# Designing a minibinder against a DUF6997 domain

The target is a DUF6997 domain-containing protein, possibly just one domain of it. Its binding site consists mostly of β-strands.

Target sequence: MEIDLTMELQGVITIFEGKNGFPENFAVYQLFHPFKYYSILKREKELDVEQISCCYVLRKRERGSSVLRLYNYIFEDENNMTSIKLLKNAQYNLIKR

Starting binder, 76 residues: QPRYRIELDDDGDEWIVLPYPFGRDDDIDSVTFTYILEEDEDGNLYISEITKDGEESLDDLDPDDYPYVRLRFRRN

Here is the predicted structure of the unmutated complex.
Amino acid sequence: MEIDLTMELQGVITIFEGKNGFPENFAVYQLFHPFKYYSILKREKELDVEQISCCYVLRKRERGSSVLRLYNYIFEDENNMTSIKLLKNAQYNLIKR
Amino acid sequence: QPRYRIELDDDGDEWIVLPYPFGRDDDIDSVTFTYILEEDEDGNLYISEITKDGEESLDDLDPDDYPYVRLRFRRN
């Protein structure tokens, strides 16, 4: 599964990355590189936005149902991948009857 | 058109339209939505029930509070 989406809402740019299933590990670089890119554009005033954010999306699909897990991350230091911080999370249970 | 839906494109990929939960400046750190999907007479899926955090059914969510995003999930 592949998600390639960037969204701007109310001054916040959100970078979406997605995975199929619920892997125990995820590649932080997949969020960090685009976050840093947009952070540099903001600092150099090439983008007029208030915040850069990430949304990591996991989808696990089973017969007749699916679960989506969304994680809202930021990097507190655009030069330090370990500065990742989870701000909010959400889960969507989609159940077919 | 229903605000929460599953669409198939011509390539067989699913598109899920759902409310984006992180657009609000509020104190809620975690939220769970449960959507009950039913099939109409033509075989189209629609949402018949929505609950938030296990509460009573909601008719819908305000799109001003939960803007819709359209996410593509490729079939492989």
């Amino acid at each position: 599964m592949e998600i390639d989406l960037t969204m701007e809402l109310q001054g916040v740019i959100t970078i979406f990355e997605g995975k199929n299933g619920f892997p125990e590990n995820f590649a932080v670089y997949q969020l960090f590189h685009p976050f840093k890119y947009y952070s540099i554009l903001k600092r150099e005033k090439e983008l007029d936005v208030e915040q850069i954010s990430c949304c990591y999306v996991l989808r696990k699909r089973e017969r007749g149902s699916s679960v989506l897990r969304l994680y809202n991350y930021i990097f507190e230091d655009e030069n330090n991948m370990t500065s990742i911080k989870l701000l909010k999370n959400a889960q969507y249970n989609l159940i077919k009857r | 058109q229903p605000r929460y839906r599953i669409e198939l494109d011509d390539d067989g990929d699913e598109w899920i339209v759902l409310p984006y939960p992180f657009g609000r400046d509020d104190d809620i750190d975690s939220v769970t939505f449960t959507y009950i999907l039913e099939e109409d007479e033509d075989g189209n899926l629609y949402i018949s029930e929505i609950t938030k955090d296990g509460e009573e059914s909601l008719d819908d969510l305000d799109p001003d509070d939960y803007p819709y995003v359209r996410l593509r999930f490729r079939r492989n």

Initially, binder strand 3 pairs with the target's Asn89–Arg97 stretch, while strands 2 and 5 contribute hydrophobic side chains. All structures and outcomes here are computed predictions of the interface, not measurements.

Each mutant is compared with the baseline, the best design so far. Substitutions are always in the binder, and the partners they contact belong to the target.

## Mutant 1

What happens with Ile16 to Leu, Phe22 to Tyr and Ile36 to Arg?

Result: The mutant greatly underperforms in silico and cannot be placed reliably. Baseline loop residue Phe22 lies against target Cys55, Leu70 and Ala90, which may suit a hydroxyl poorly. Ile16's contact with Leu68 and Ile36's with Ile95 and Arg97 are also at stake.

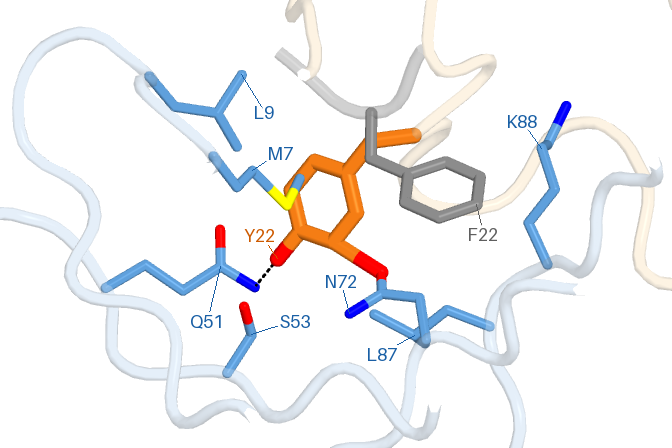
Phe22 to Tyr near target Asn72 and Lys88, with the old side chain gray, the new orange and the target blue. Each close-up shows one of several predicted models, with close polar atoms joined by dashes; the description keeps to bonds found in a majority of the models.

## Mutant 2

How do Tyr20 to Phe, Gly23 to Asp and Leu37 to Lys fare?

Result: They are predicted to weaken binding. The pose changes, with position 20 leaving target Met7, Phe16 and Cys55 for Phe26, Tyr56 and Leu58. Lys37 loses its backbone pairing and approaches target Lys96, possibly repelling it.

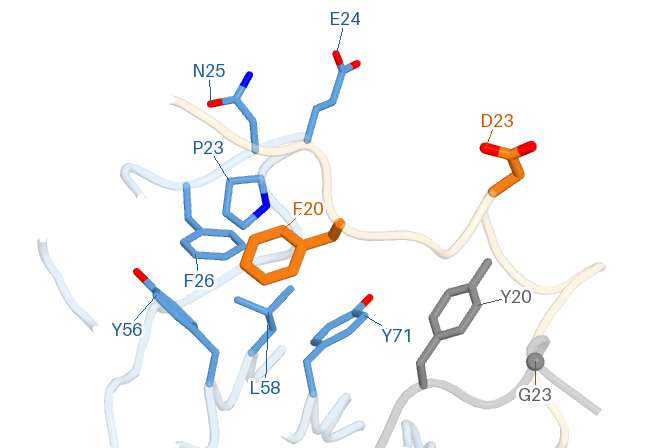
Tyr20 to Phe and Gly23 to Asp, overlaid near target Phe26, Tyr56 and Leu58.

## Mutant 3

What about Thr32 to Gln, Glu49 to Asn and Arg72 to Met?

Result: The complex is predicted to be strongly destabilized, and its geometry is uncertain. In the baseline, Thr32 touches target Gln91, Glu49 forms a salt bridge with Arg97, and Arg72 only grazes Glu2. No single cause stands out.

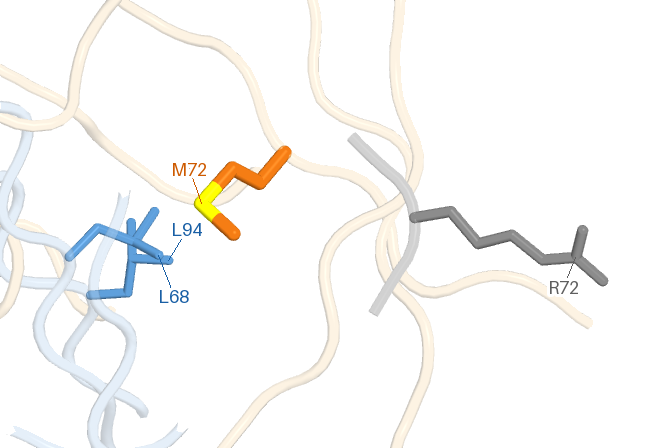
Arg72 to Met, overlaid near target Leu68 and Leu94.

## Mutant 4

What follows from Leu18 to Asn, Ser30 to Asp and Phe73 to Tyr?

Result: Predicted binding is much weaker, with no dependable pose. Baseline Leu18, on strand 2, rests against target Tyr92, a ring that polar Asn may cover poorly. Ser30's hydrogen bond to Asn89 and Phe73's packing around Ile3 could also suffer.

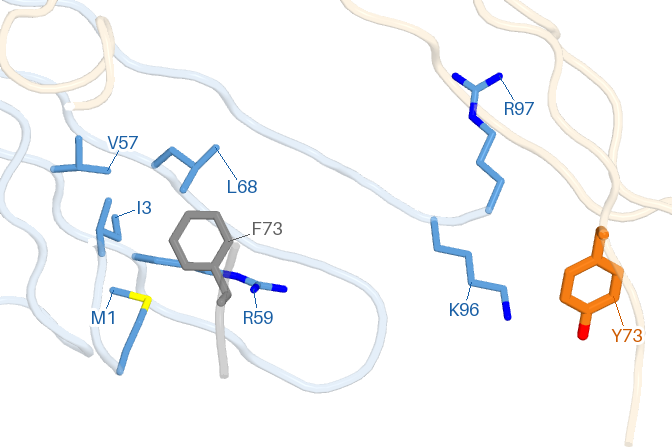
Phe73 to Tyr, overlaid near target Ile3, Arg59 and Leu68.

## Mutant 5

How do Phe33 to Trp, Leu37 to Phe and Phe73 to Glu compare?

Result: They underperform badly in silico, leaving the placement unresolved. Phe33 and Leu37 normally pair with the target strand, where larger rings may not fit. Glu73 brings charge to a largely hydrophobic contact.

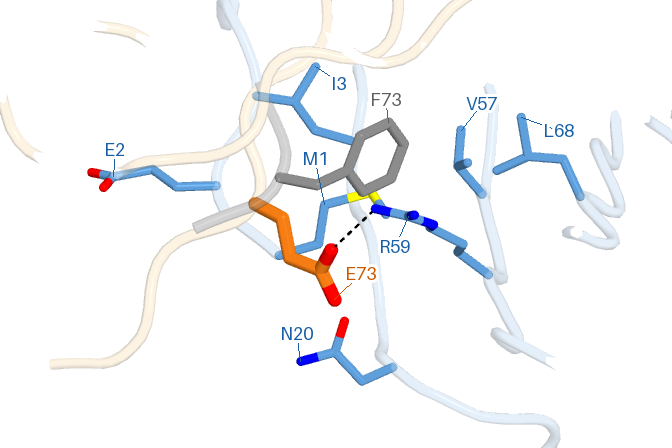
Phe73 to Glu near target Met1, Ile3 and Arg59.

## Mutant 6

What comes of Arg24 to Pro, Tyr35 to Val and Pro67 to Gly?

Result: This mutant outperforms in silico and becomes the baseline. Val35 gives up target Tyr92 but keeps Leu94 and the backbone bonds to Asn93 and Ile95. Its β-branched shape may favor the paired strand. Pro24 and Gly67 shed contacts with Lys88 and Leu9, binder Glu14 loses its salt bridges, and binder Tyr20 gains Leu70. Credit cannot be divided among the substitutions.

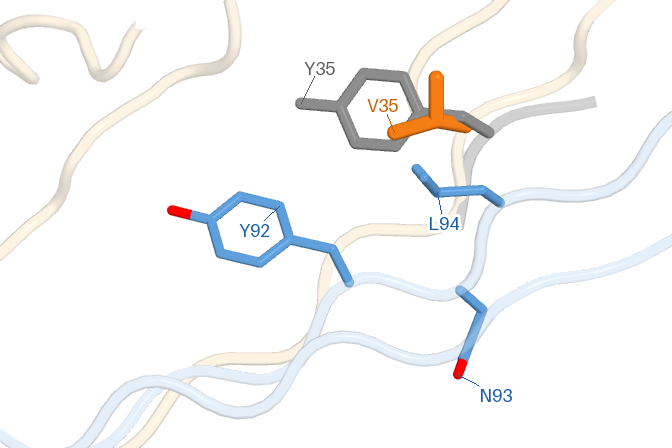
Tyr35 to Val beside target Tyr92, Asn93 and Leu94.

## Mutant 7

What do Phe22 to Met, Glu39 to Arg and Leu45 to Ser do?

Result: Predicted binding is essentially unchanged, so the baseline stays. Met22 leaves the Phe22 site for target Leu9, and positions 39 and 45 release Lys96. Binder Tyr20 picks up Asn72, Lys88 and Ala90, perhaps compensating.

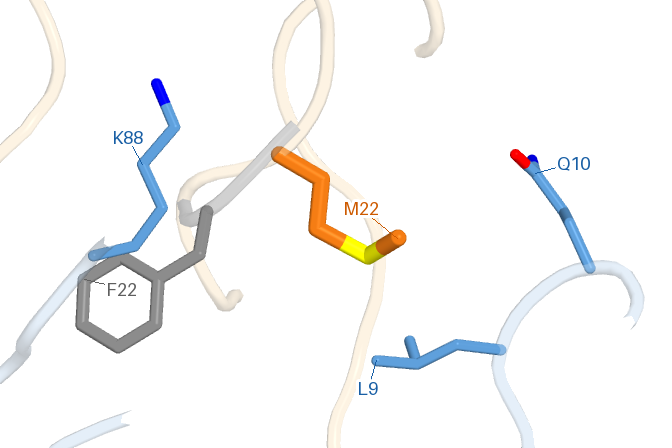
Phe22 to Met, overlaid near target Leu9, Gln10 and Lys88.

## Mutant 8

How does strand 5 respond to Tyr68 to Leu, Arg70 to Tyr and Arg72 to Phe?

Result: The mutant ties in silico and is not kept. Position 68 loses its hydrogen bond to target Glu8, position 70 stays peripheral, and position 72 loses its backbone bond and salt bridge to Glu2. A new salt bridge from binder Asp26 to Lys88 may offset this.

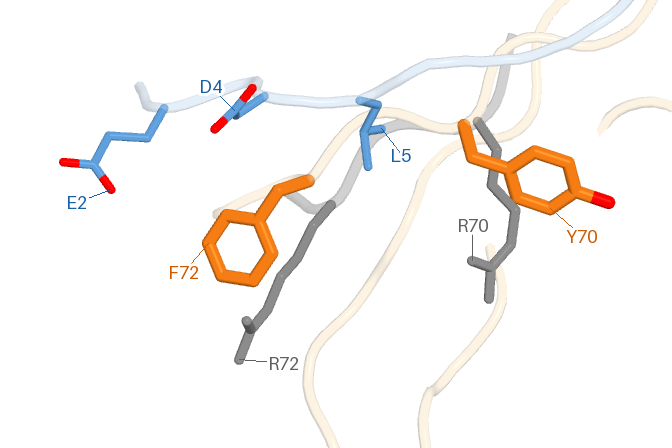
Arg72 to Phe and Arg70 to Tyr near target Glu2, Asp4 and Leu5.

## Mutant 9

What is the effect of Gly23 to Ala and Val69 to Ile?

Result: The pair is predicted to stabilize the complex and is carried forward. Ala23 keeps the loop's backbone bond to target Lys88. On strand 5, Ile69 trades Leu5 for Ile3 and Phe16, plausibly filling hydrophobic space with its extra carbon. Neither substitution is tested alone.

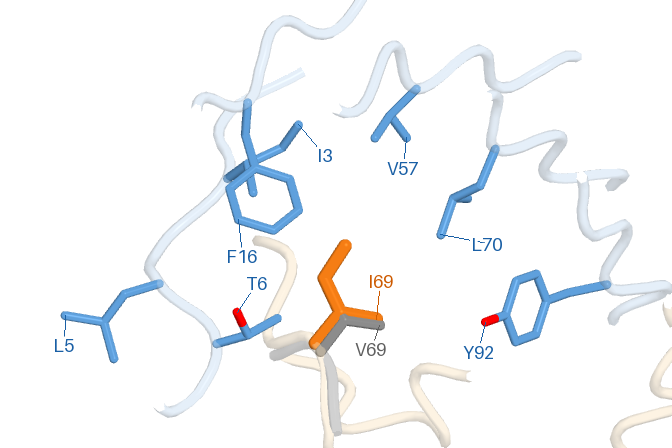
Val69 to Ile among target Ile3, Leu5 and Phe16.

## Mutant 10

Where do Phe22 to Tyr and Glu38 to Asp lead?

Result: Binding is predicted to weaken. Tyr22 withdraws from target Cys55, Leu70 and Ala90, suggesting that its hydroxyl fits poorly, and binder Ala23 loses its bond to Lys88. Asp38 gains a salt bridge to Arg97, apparently too little to compensate.

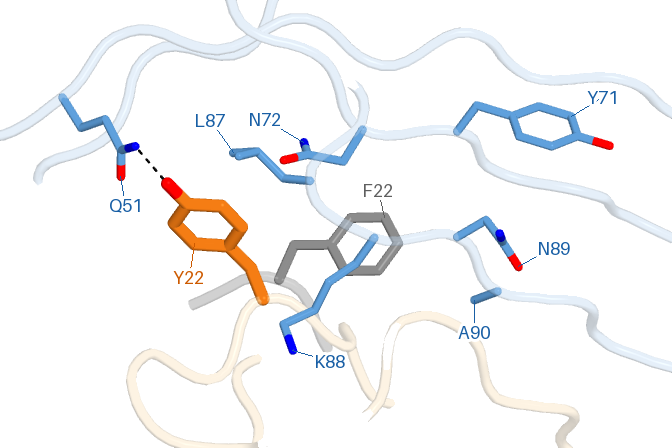
Phe22 to Tyr near target Gln51, Lys88 and Ala90.

## Mutant 11

What happens with Ser30 to Leu, Arg72 to Met and Phe73 to Leu?

Result: A large destabilization is predicted, with a different pose. Leu30 replaces a hydrogen bond to target Asn89 with packing, Met72 leaves Glu2 for Leu68, and Leu73 loses Arg59. Added hydrophobic contact does not appear to replace the original arrangement.

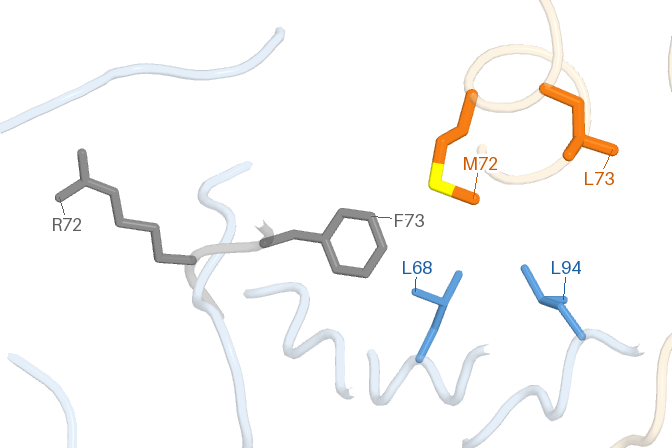
Arg72 to Met and Phe73 to Leu, overlaid near target Leu68 and Leu94.

## Mutant 12

How do Leu18 to Trp and Arg72 to Asn perform?

Result: They underperform severely in silico, without a trustworthy pose. Trp may be too bulky for Leu18's place against target Tyr92. Asn72 cannot form the salt bridge to Glu2, although mutant 8 tolerates that loss.

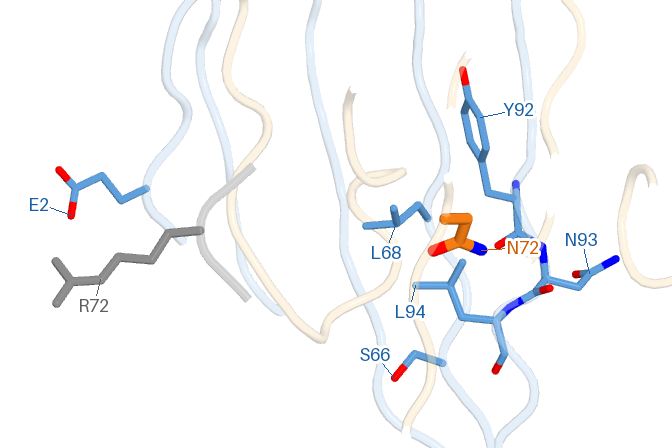
Arg72 to Asn, overlaid near target Glu2 and Leu68.

## Mutant 13

What about Leu18 to Asn, Asp29 to Asn and Gly67 to Phe?

Result: Binding is predicted to weaken sharply, and placement is again uncertain. Baseline Asp29 bonds to target Asn89 through its backbone, and Gly67 only brushes Leu9. As in mutant 4, disturbing Leu18's contact with Tyr92 is a plausible but unisolated cause.

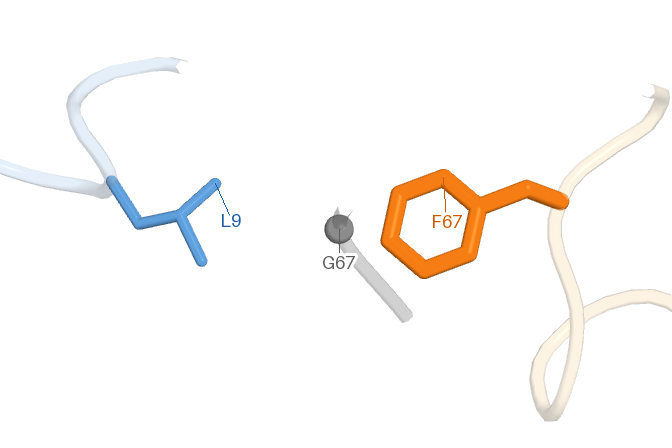
Gly67 to Phe, overlaid near target Leu9.

## Mutant 14

What follows from Asp26 to Val, Glu49 to Lys and Arg75 to Gln?

Result: They are predicted to strengthen binding and join the baseline. Loop residue 26 exchanges its salt bridge with target Lys88 for a backbone hydrogen bond. Lys49 loses a marginal contact with Arg97, and Gln75 still skims Arg61. Binder Phe22 gains Tyr71 and Phe73 gains Leu94, but the contacts do not clearly explain the improvement.

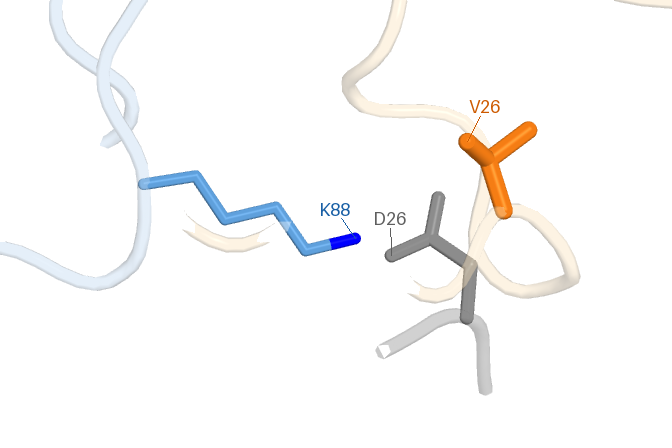
Asp26 to Val beside target Lys88.

## Mutant 15

How do Leu18 to Gln and Phe33 to Tyr compare?

Result: The mutant heavily underperforms in silico, with no reliable binding arrangement. Both original side chains lie against target Tyr92, so added polarity may disrupt a shared hydrophobic cluster.

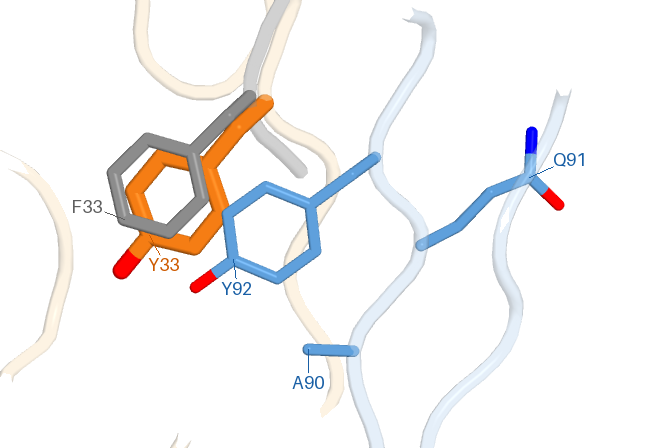
Phe33 to Tyr near target Ala90, Gln91 and Tyr92.

## Mutant 16

What comes of Phe22 to Met, Ser30 to Met and Leu71 to Phe?

Result: The complex is predicted to be destabilized, and the pose shifts. Met22 again moves to target Leu9, while Met30 trades the Asn89 hydrogen bond for packing. Phe71 reaches beyond Ile3 to Leu5, Leu68 and Tyr92. Since mutant 7 tolerates Met22, the other substitutions or the changed background probably matter.

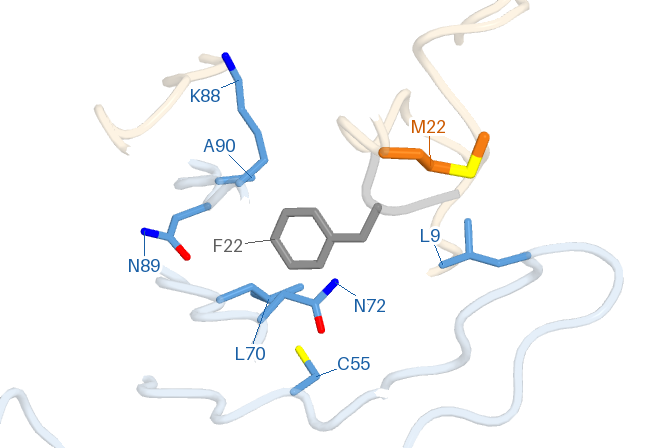
Phe22 to Met near target Leu9, Cys55 and Leu70.

## Mutant 17

What do Leu45 to Met, Ile69 to Leu and Phe73 to Tyr do?

Result: Predicted binding is about level, and the baseline stands. Met45 keeps target Lys96, Leu69 keeps Phe16 while swapping Ile3 for Leu70, and Tyr73 adds a backbone hydrogen bond with Arg59. These conservative substitutions largely preserve the contacts.

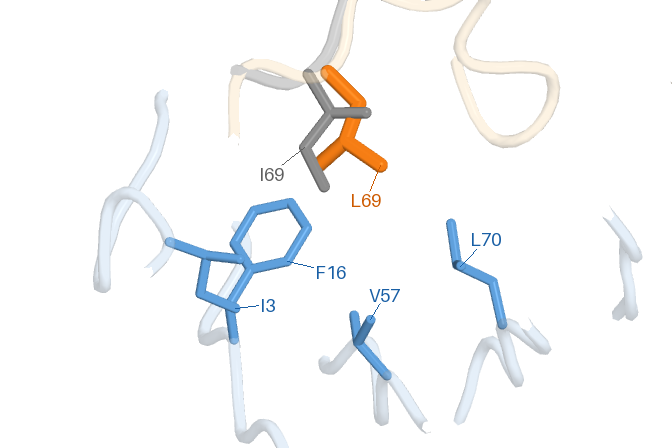
Ile69 to Leu among target Ile3, Phe16 and Leu70.

## The final design

Mutant 14, which includes the substitutions of mutants 6 and 9, is the best overall. It far outperforms the start in silico, with a confidently predicted interface.

Final sequence: QPRYRIELDDDGDEWIVLPYPFAPDVDIDSVTFTVILEEDEDGNLYISKITKDGEESLDDLDPDDYGYIRLRFRQN

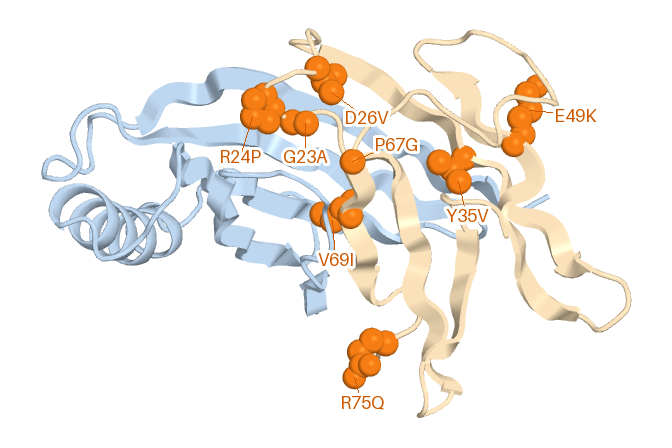
The final complex, with the target pale blue, the binder pale orange and substituted side chains as orange spheres.

## What does this target want from a binder?

The predictions favor backbone pairing between binder positions 29–37 and target Asn89–Arg97, with compact Val at 35 and Ser30 hydrogen bonding to Asn89. Binder Arg70 and Arg72 add pairing and salt bridges at target Asp4 and Glu2, though these charges appear replaceable.

They also favor hydrophobic cover: binder Leu18 and Phe33 on target Tyr92, Tyr20 and Phe22 around Cys55 and Leu70, and Ile or Leu at 69 against Phe16. Binder position 73 accepts Phe or Tyr.

Substitutions to avoid in the binder include polar or oversized residues at 18 and 33, Tyr at 22, large hydrophobic residues at 30, and Lys at 37. Each appears only alongside other substitutions, so these cautions remain inferences.